# Designing a helical minibinder against DivK

The site on DivK, a bacterial response regulator of polar differentiation, posed a problem of mixed chemistry. Nonpolar residues on its helices lay among lysines and an arginine, so a binder had to cover a greasy surface while accommodating positive charge.

Target sequence: MKKILIIEDNEKNLKLFSIITRSLGYEILTAENGAKGVAIAKKEFPRLVLILMDIQMPVMDGITALNMLKSDQRTAGIPVIALTSFAMAGDRKRLLAEGFTGYISKPIDKNQFLKSVKKTIKVSK

Starting 65-residue binder: MTPEERARIRRRARAEARELAREDPGLVGEVIEYYEVILDDPGDFTEAERLYARAFYEVLKRALA

Predicted starting complex, target first:
């Protein structure tokens, strides 16, 4: 079964995002920080179709985690959507230049969240 | 989609919804709102996704009643 990994340090958000994303028919893997998320991605890479990652995390931030994923041939091709409350001009462009496949701002737009996830998976195939 | 596949999707959705209502009732309202997006906009979602969302939604709505 194809899988989506969600990396988020806020327990309530992690639970919420995993529940609603499961409606798309994927197995959902969860990690509460970037280091654990990278470890899971390296273990599960053959079946991961997407990583949703909050970039503002303690322990290991999302940019550091992305760089680790991109440095490993096994995980470098997995699309990564950044979840962030940074909505300043230039933040979107900077995140895409870092190698994120997409960007979703917080607070999450309920009308667009699942559609954005689906679109990213479809384009990456 | 086969009737067996539909039944499997419904069973999974209902089981997950009952677990949510039991374990994290504070999230029920917010999850309902996300699933209303799927149910109100059928053109962007597959039959399987809509079936899952409807089965999940119905359990949660009953839990709120």
């Amino acid at each position: 079964m194809k899988k989506i990994l969600i990396i988020e340090d806020n327990e309530k958000n992690l639970k919420l995002f995993s529940i609603i994303t499961r409606s798309l028919g994927y197995e959902i893997l969860t990690a509460e920080n970037g280091a654990k998320g990278v470890a899971i991605a390296k273990k599960e890479f053959p079946r991961l179709v997407l990583i949703l990652m909050d970039i503002q995390m303690p322990v290991m931030d999302g940019i550091t985690a992305l760089n680790m994923l991109k440095s490993d041939q096994r995980t470098a091709g997995i699309p990564v959507i950044a979840l962030t409350s940074f909505a300043m001009a230039g933040d979107r462009k900077r995140l895409l230049a870092e190698g994120f496949t997409g960007y979703i701002s917080k607070p999450i737009d309920k009308n667009q969240f699942l559609k954005s996830v689906k679109k990213t998976i479809k384009v990456s195939k | 989609m086969t009737p067996e596949e539909r039944a499997r999707i419904r069973r999974r959705a209902r089981a997950e919804a009952r677990e949510l209502a039991r374990e994290d009732p504070g999230l029920v309202g917010e999850v309902i709102e996300y699933y209303e997006v799927i149910l109100d906009d059928p053109g962007d979602f597959t039959e399987a996704e809509r079936l899952y969302a409807r089965a999940f939604y119905e359990v949660l709505k009953r839990a709120l009643a």

All structures here were modelled, so every effect on binding is a prediction rather than a measurement. Each variant was made from the best design so far, called the working design, and compared with it. Residues belong to the binder unless marked as the target's or DivK's.

## E30->S and E49->K

E30 in helix 2 lay against target L16, while E49 in helix 3 touched target L24 and formed a salt bridge with target K118. With both replaced, the modelled interface deteriorated sharply. No reliable pose emerged, possibly because K49 put like charges together, although the shorter serine could also have contributed.

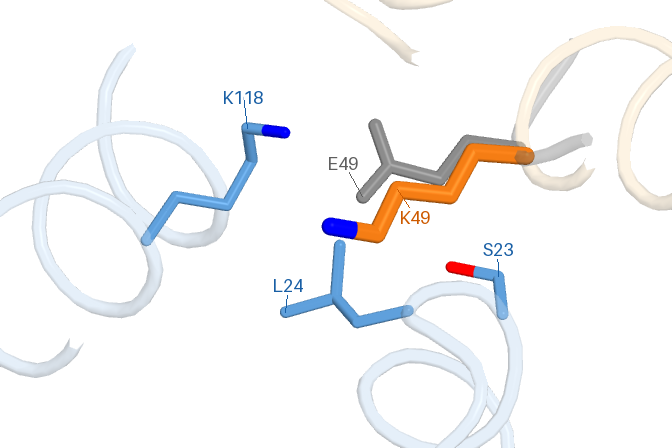
E49->K overlaid on the earlier pose near DivK S23, L24 and K118, with the old side chain gray, the new one orange and target residues blue. The close-ups each come from a single predicted structure, whose polar contacts are dashed; the discussion ignores those that don't recur across predictions.

## L20->F and F45->A

L20 in helix 1 contacted target I19, and loop residue F45 covered target L114 and K118. The pair was computed to be unfavorable. F20 kept its contact, but A45 only grazed target K118, and several salt bridges shifted. Lost nonpolar coverage was a plausible cause.

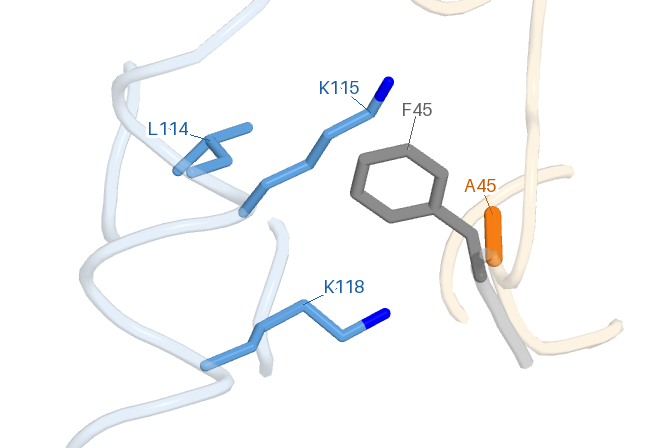
F45->A beside DivK L114, K115 and K118.

## L27->Q

L27 in helix 2 rested against target K12 and K15. Glutamine made the modelled interface deteriorate. It hydrogen-bonded to the backbone of target K12 but gave up the packing, suggesting that the lysines' hydrocarbon stems were better served by leucine.

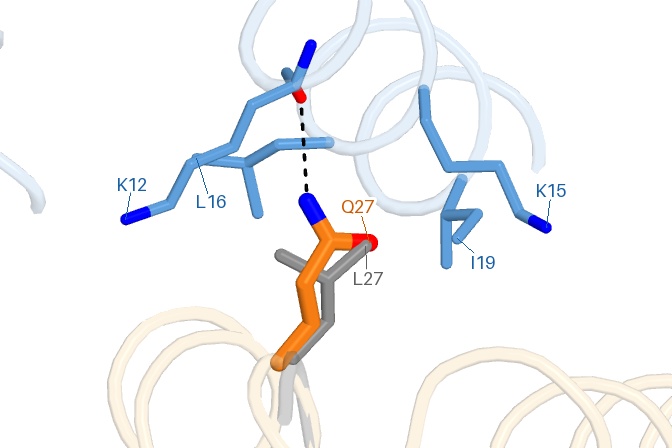
L27->Q among DivK K12, K15, L16 and I19.

## L20->M and V37->T

L20 touched target I19, and V37 in helix 2 met target K110 and N111. Together the mutations were computed to be strongly unfavorable, leaving no dependable pose. Methionine's flexibility or threonine's polarity might have been responsible.

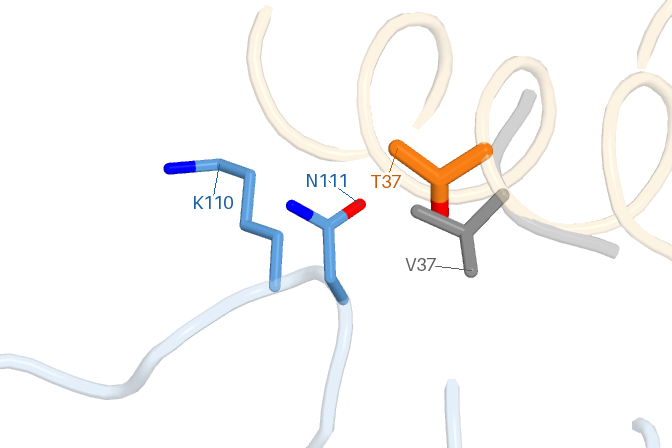
V37->T overlaid on the earlier pose near DivK K110 and N111.

## F45->Y and F56->V

F45 lay over target L114 and K118, while F56 in helix 3 reached target I19. The modelled interface deteriorated markedly. Y45 retained both partners and added target K115, whereas V56 lost steady contact. This pointed toward the shortened residue 56, though it was not tested alone.

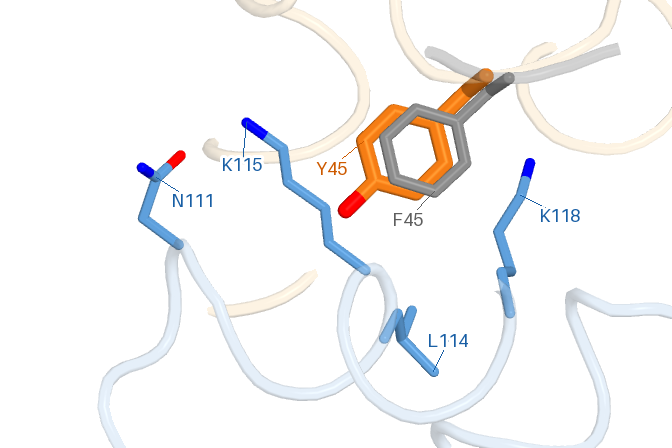
F45->Y with DivK N111, L114, K115 and K118.

## L27->K, Y34->W and Y52->W

L27 contacted target K12 and K15, Y34 in helix 2 nestled among target L16, I20, K110 and F113, and Y52 in helix 3 touched target S23. The combination was computed to be highly unfavorable and yielded no trustworthy pose. Lysine may have repelled its neighbors, or the larger rings may not have fitted.

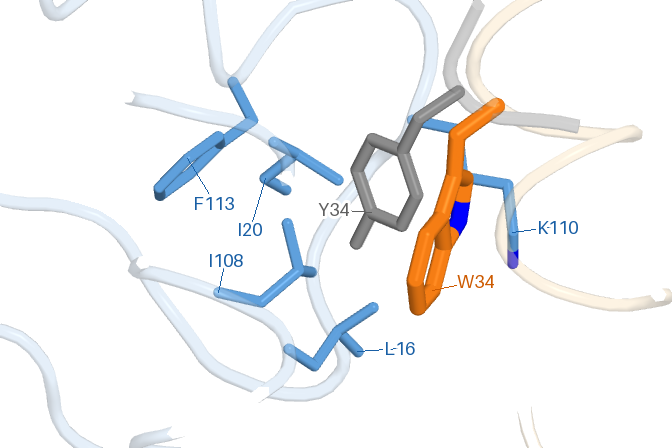
Y34->W overlaid on the earlier pose among DivK L16, I20, I108, K110 and F113.

## L27->K, E30->N and Y34->T

These helix 2 residues together spanned target K12, K15, L16, I20, K110 and F113. Replacing them caused a large deterioration in the modelled interface, and the binder could not be placed with confidence. Losing the ring at 34 and adding positive charge at 27 were both possible explanations.

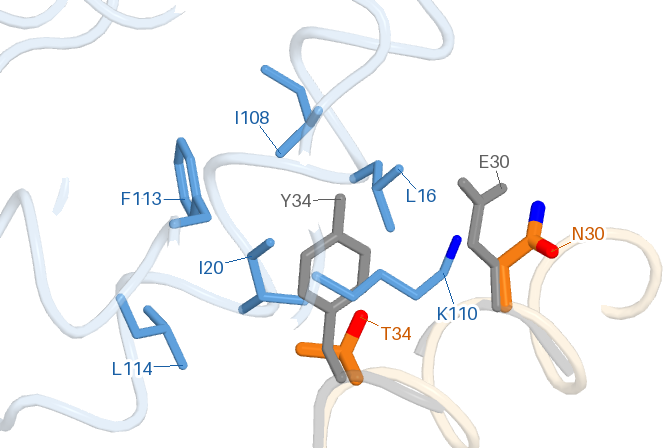
Y34->T and E30->N overlaid on the earlier pose near DivK L16, I20, K110 and F113.

## G26->D, E30->Q and Y34->F

G26 in helix 2 had no stable partner, E30 touched target L16, and Y34 contacted target L16, I20, K110 and F113. The modelled interface improved, and this variant became the working design.

D26 formed a salt bridge with target K12, as did the unchanged D24, and Q30 stayed against target L16. F34 kept tyrosine's partners and added target I108 and L114. Removing the hydroxyl may have suited this largely nonpolar pocket, but the gain could not be assigned to one mutation.

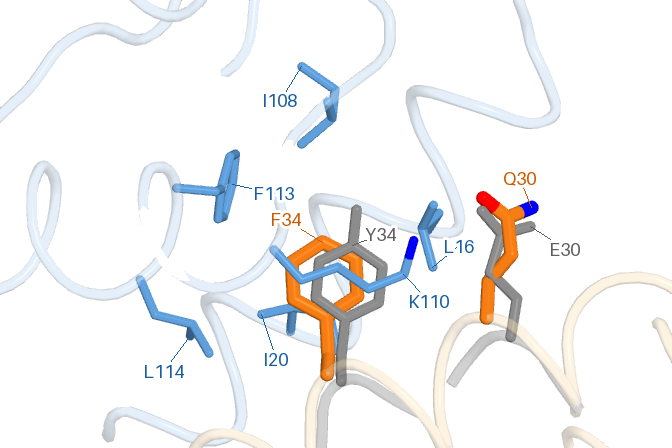
Y34->F and E30->Q with DivK L16, I20, I108, K110, F113 and L114.

## E16->L and E49->T

E16 in helix 1 paired with target R22, while E49 paired with target K118 and touched target L24. Removing both acids was computed to be unfavorable. L16 of the binder found no lasting partner, and T49 hydrogen-bonded to the backbone of target S23. D44 picked up target K118, apparently too little to offset the lost salt bridges.

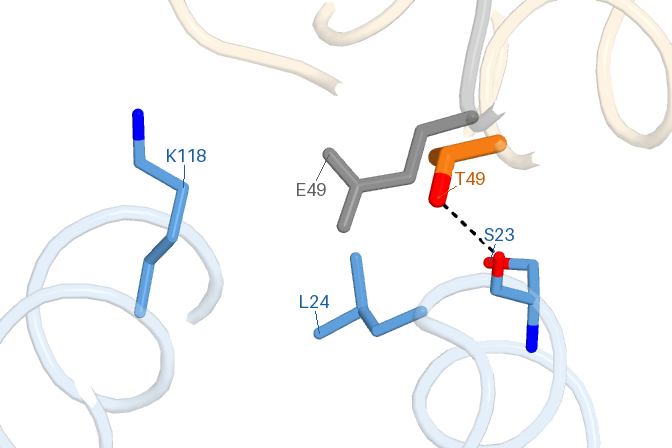
E49->T near DivK S23, L24 and K118.

## E33->T

E33 in helix 2 both lay along target K110 and paired with its charge. With threonine there, the modelled interface deteriorated. The packing survived but the salt bridge did not, which suggested that the charge mattered.

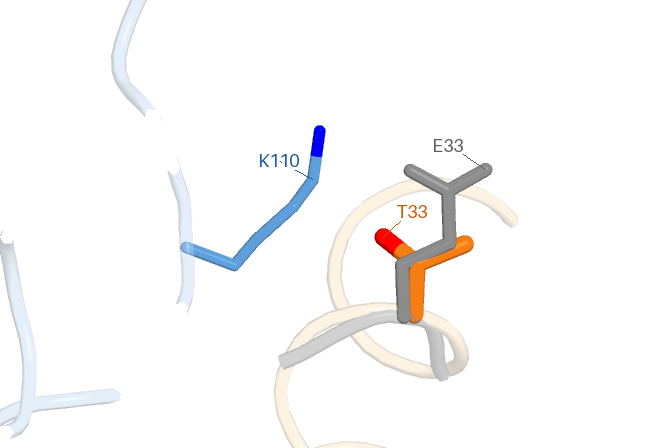
E33->T beside DivK K110.

## L27->A, Y35->K and E49->T

L27 met target K12 and K15, Y35 in helix 2 covered target I20 and S23, and E49 engaged target L24 and K118. The set was computed to be very unfavorable, with no credible pose. Trimming a nonpolar group, removing an acid and adding a positive charge may each have hurt.

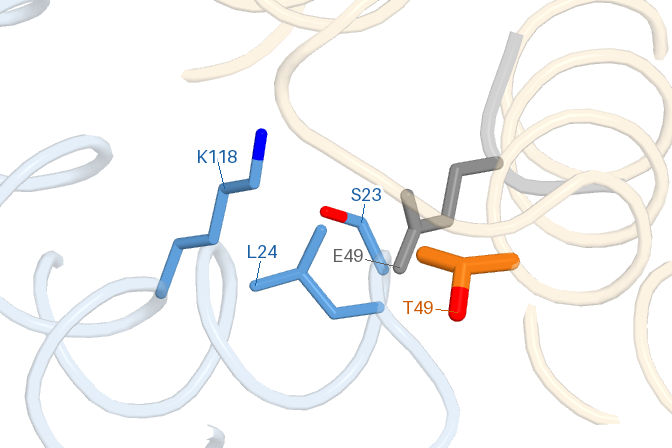
E49->T with DivK S23, L24 and K118.

## D44->Y and F45->Y

In the loop after helix 2, D44 formed a salt bridge with target K115, and F45 now touched target L24, L114 and K118. The two tyrosines were computed to be favorable and were carried into the working design.

Y44 lay against target K115 and K118, while Y45 kept only target K118. E23 also lost a salt bridge to target K15. Aromatic rings can pack well along lysine stems, which may have outweighed these losses, although the contacts did not fully explain the gain.

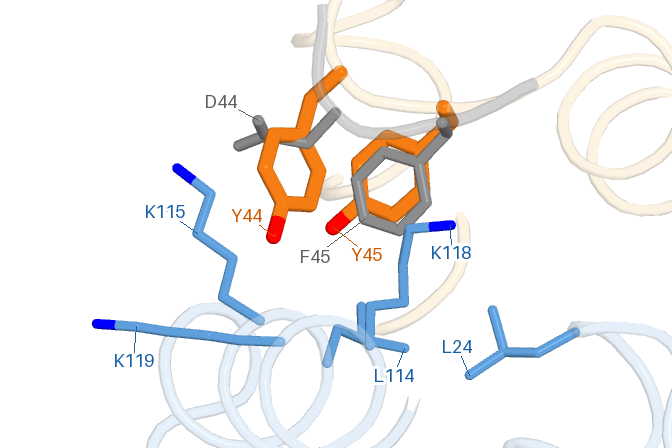
D44->Y and F45->Y near DivK L24, L114, K115 and K118.

## E16->D and E49->I

The two glutamates paired with target R22 and K118, respectively, and E49 also touched target L24. The modelled interface deteriorated severely. D16 seemed too short to hold its partner, and I49 retained only the nonpolar contact. D41 lost its salt bridge to target K115 as well, so weakened charge pairing was a likely cause.

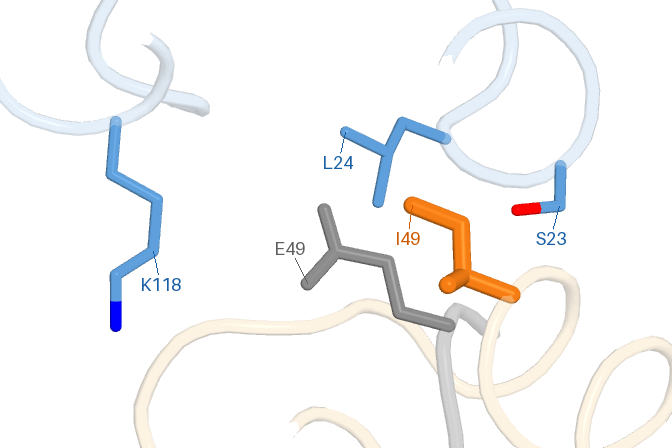
E16->D's companion mutation, E49->I, near DivK S23, L24 and K118.

## D24->P

D24, in the loop after helix 1, formed salt bridges with target K12 and K15. Proline was computed to be unfavorable. It made no persistent contact, and L27 slipped off target K12. E23 took up target K15, but apparently could not replace an acid serving two lysines.

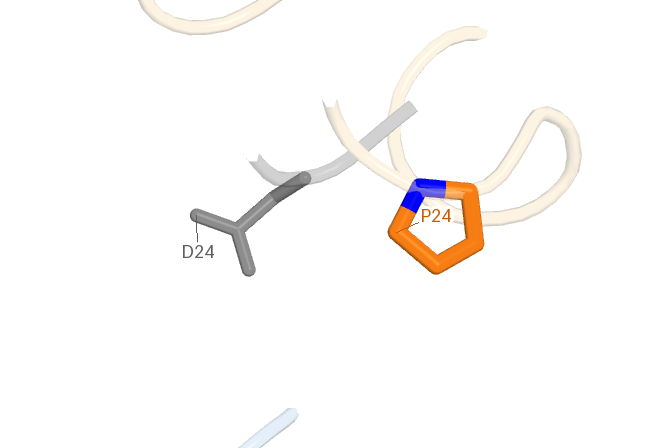
D24->P with the earlier binder overlaid on the new pose and no target residue close enough to draw.

## Y44->G and E49->R

Y44 lay along target K115 and K118, and E49 engaged target L24 and K118. A steep deterioration of the modelled interface followed. G44 made only a backbone hydrogen bond to target K118, while R49 touched target L24 and hydrogen-bonded to its backbone. Stripping both the ring and the counter-charge from around one lysine probably accounted for this.

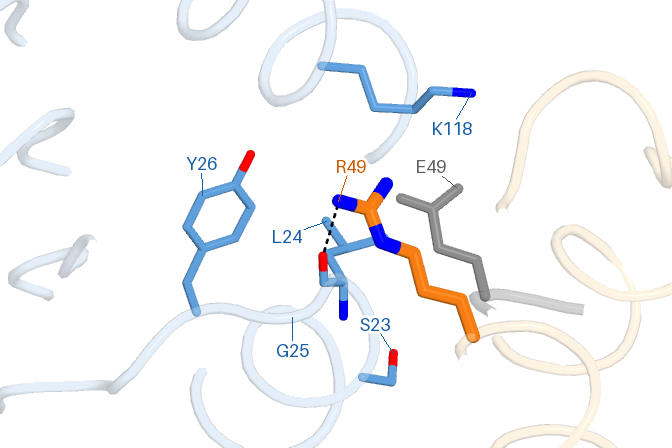
E49->R near DivK S23, L24, Y26 and K118.

## Y35->F

Y35 contacted target I20 and S23. Removing its hydroxyl improved the modelled interface, and F35 joined the working design. The ring kept the same partners, and E23 regained its salt bridge to target K15. The local contacts offered no clear explanation, though a partly buried hydroxyl can be costly to strip of water.

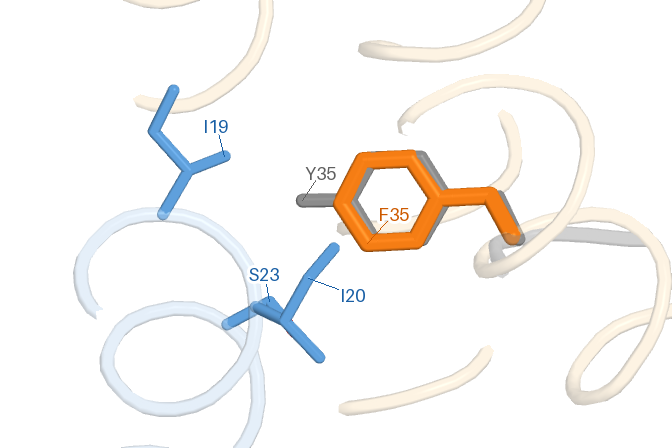
Y35->F beside DivK I19, I20 and S23.

## E49->F

E49 touched target L24 and balanced the charge of target K118. This single mutation was computed to be strongly unfavorable. F49 lay against target S23 and L24 but lost the salt bridge, and both D41 and Y44 lost target K115. Extra nonpolar contact appeared to be a poor substitute for the carboxylate.

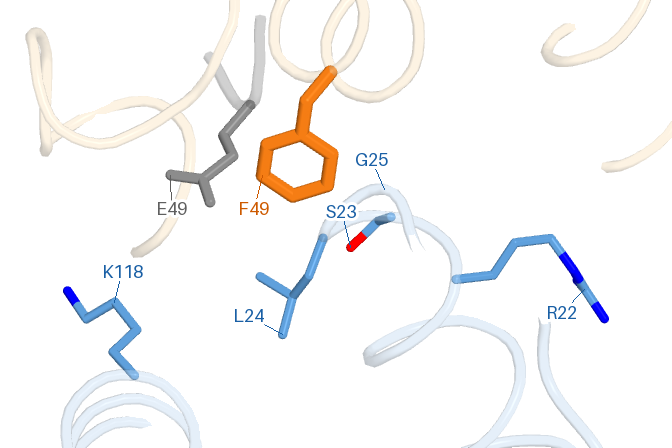
E49->F near DivK R22, S23, L24 and K118.

## L27->F and E49->Q

L27 rested on target K12 and K15, while E49 met target L24 and K118. The modelled interface deteriorated greatly. F27 kept both partners, but E23 and D26 lost their salt bridges. Q49 still touched target L24 and hydrogen-bonded to its backbone and to target K118. A neutral amide seemed insufficient, although the bulkier F27 may have shared the blame.

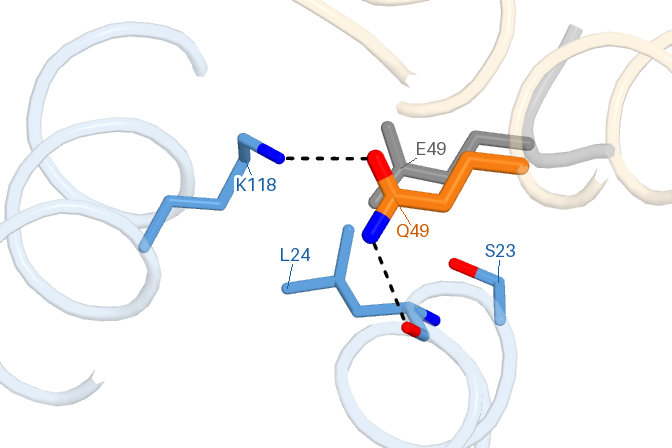
E49->Q near DivK S23, L24 and K118.

## F35->L and I38->M

F35 covered target I20 and S23, and I38 in helix 2 touched target L114. These mutations were computed to be unfavorable. M38 preserved its contact, but L35 had no steady partner, suggesting that leucine lacked the ring's reach.

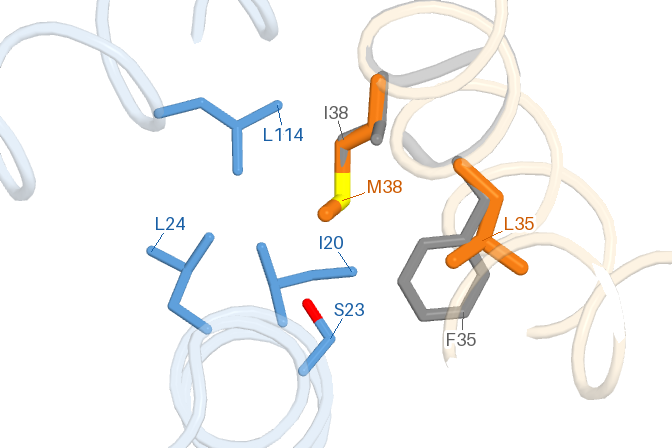
F35->L and I38->M with DivK I20, S23, L24 and L114.

## The resulting design

The best design carried G26->D, E30->Q, Y34->F, Y35->F, D44->Y and F45->Y. Its interface was confidently modelled and computed to be far more favorable than that of the starting binder.

Final sequence: MTPEERARIRRRARAEARELAREDPDLVGQVIEFFEVILDDPGYYTEAERLYARAFYEVLKRALA

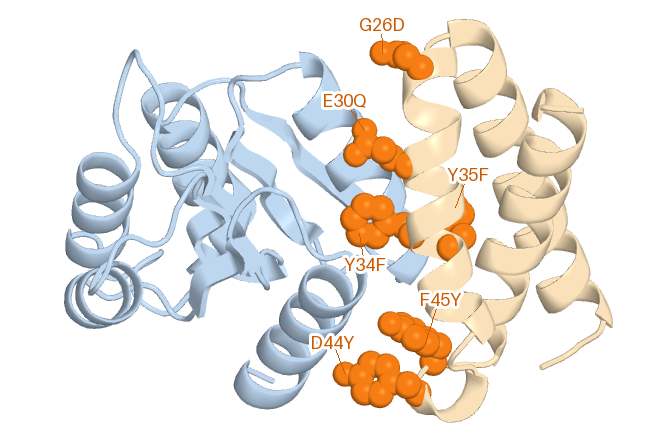
The final complex, with DivK pale blue, the binder pale orange and side chains that differ from the start as orange spheres.

## What DivK asked of a binder

The predictions favored a nonpolar center. F34 filled the pocket around target L16, I20 and F113, and F35 covered target I20 and S23. L20, V31 and F56 shared target I19, while V37 and I38 met target L114.

Around that center, they favored acids facing the target's positive charges: E49 for K118, E33 for K110, and D24 for K12 and K15. Every variant that replaced E49 fared worse. E16 opposite target R22 and D26 opposite target K12 fitted the pattern, although neither was tested alone. Lysine stems also offered packing surfaces, served by L27 and the paired tyrosines at 44 and 45.

The models argued against neutralizing or reversing those acids, making position 27 polar, or shrinking the aromatic residues at 34, 35, 44, 45 and 56. The caution against shrinking rested on combined mutations and was less certain for any one position.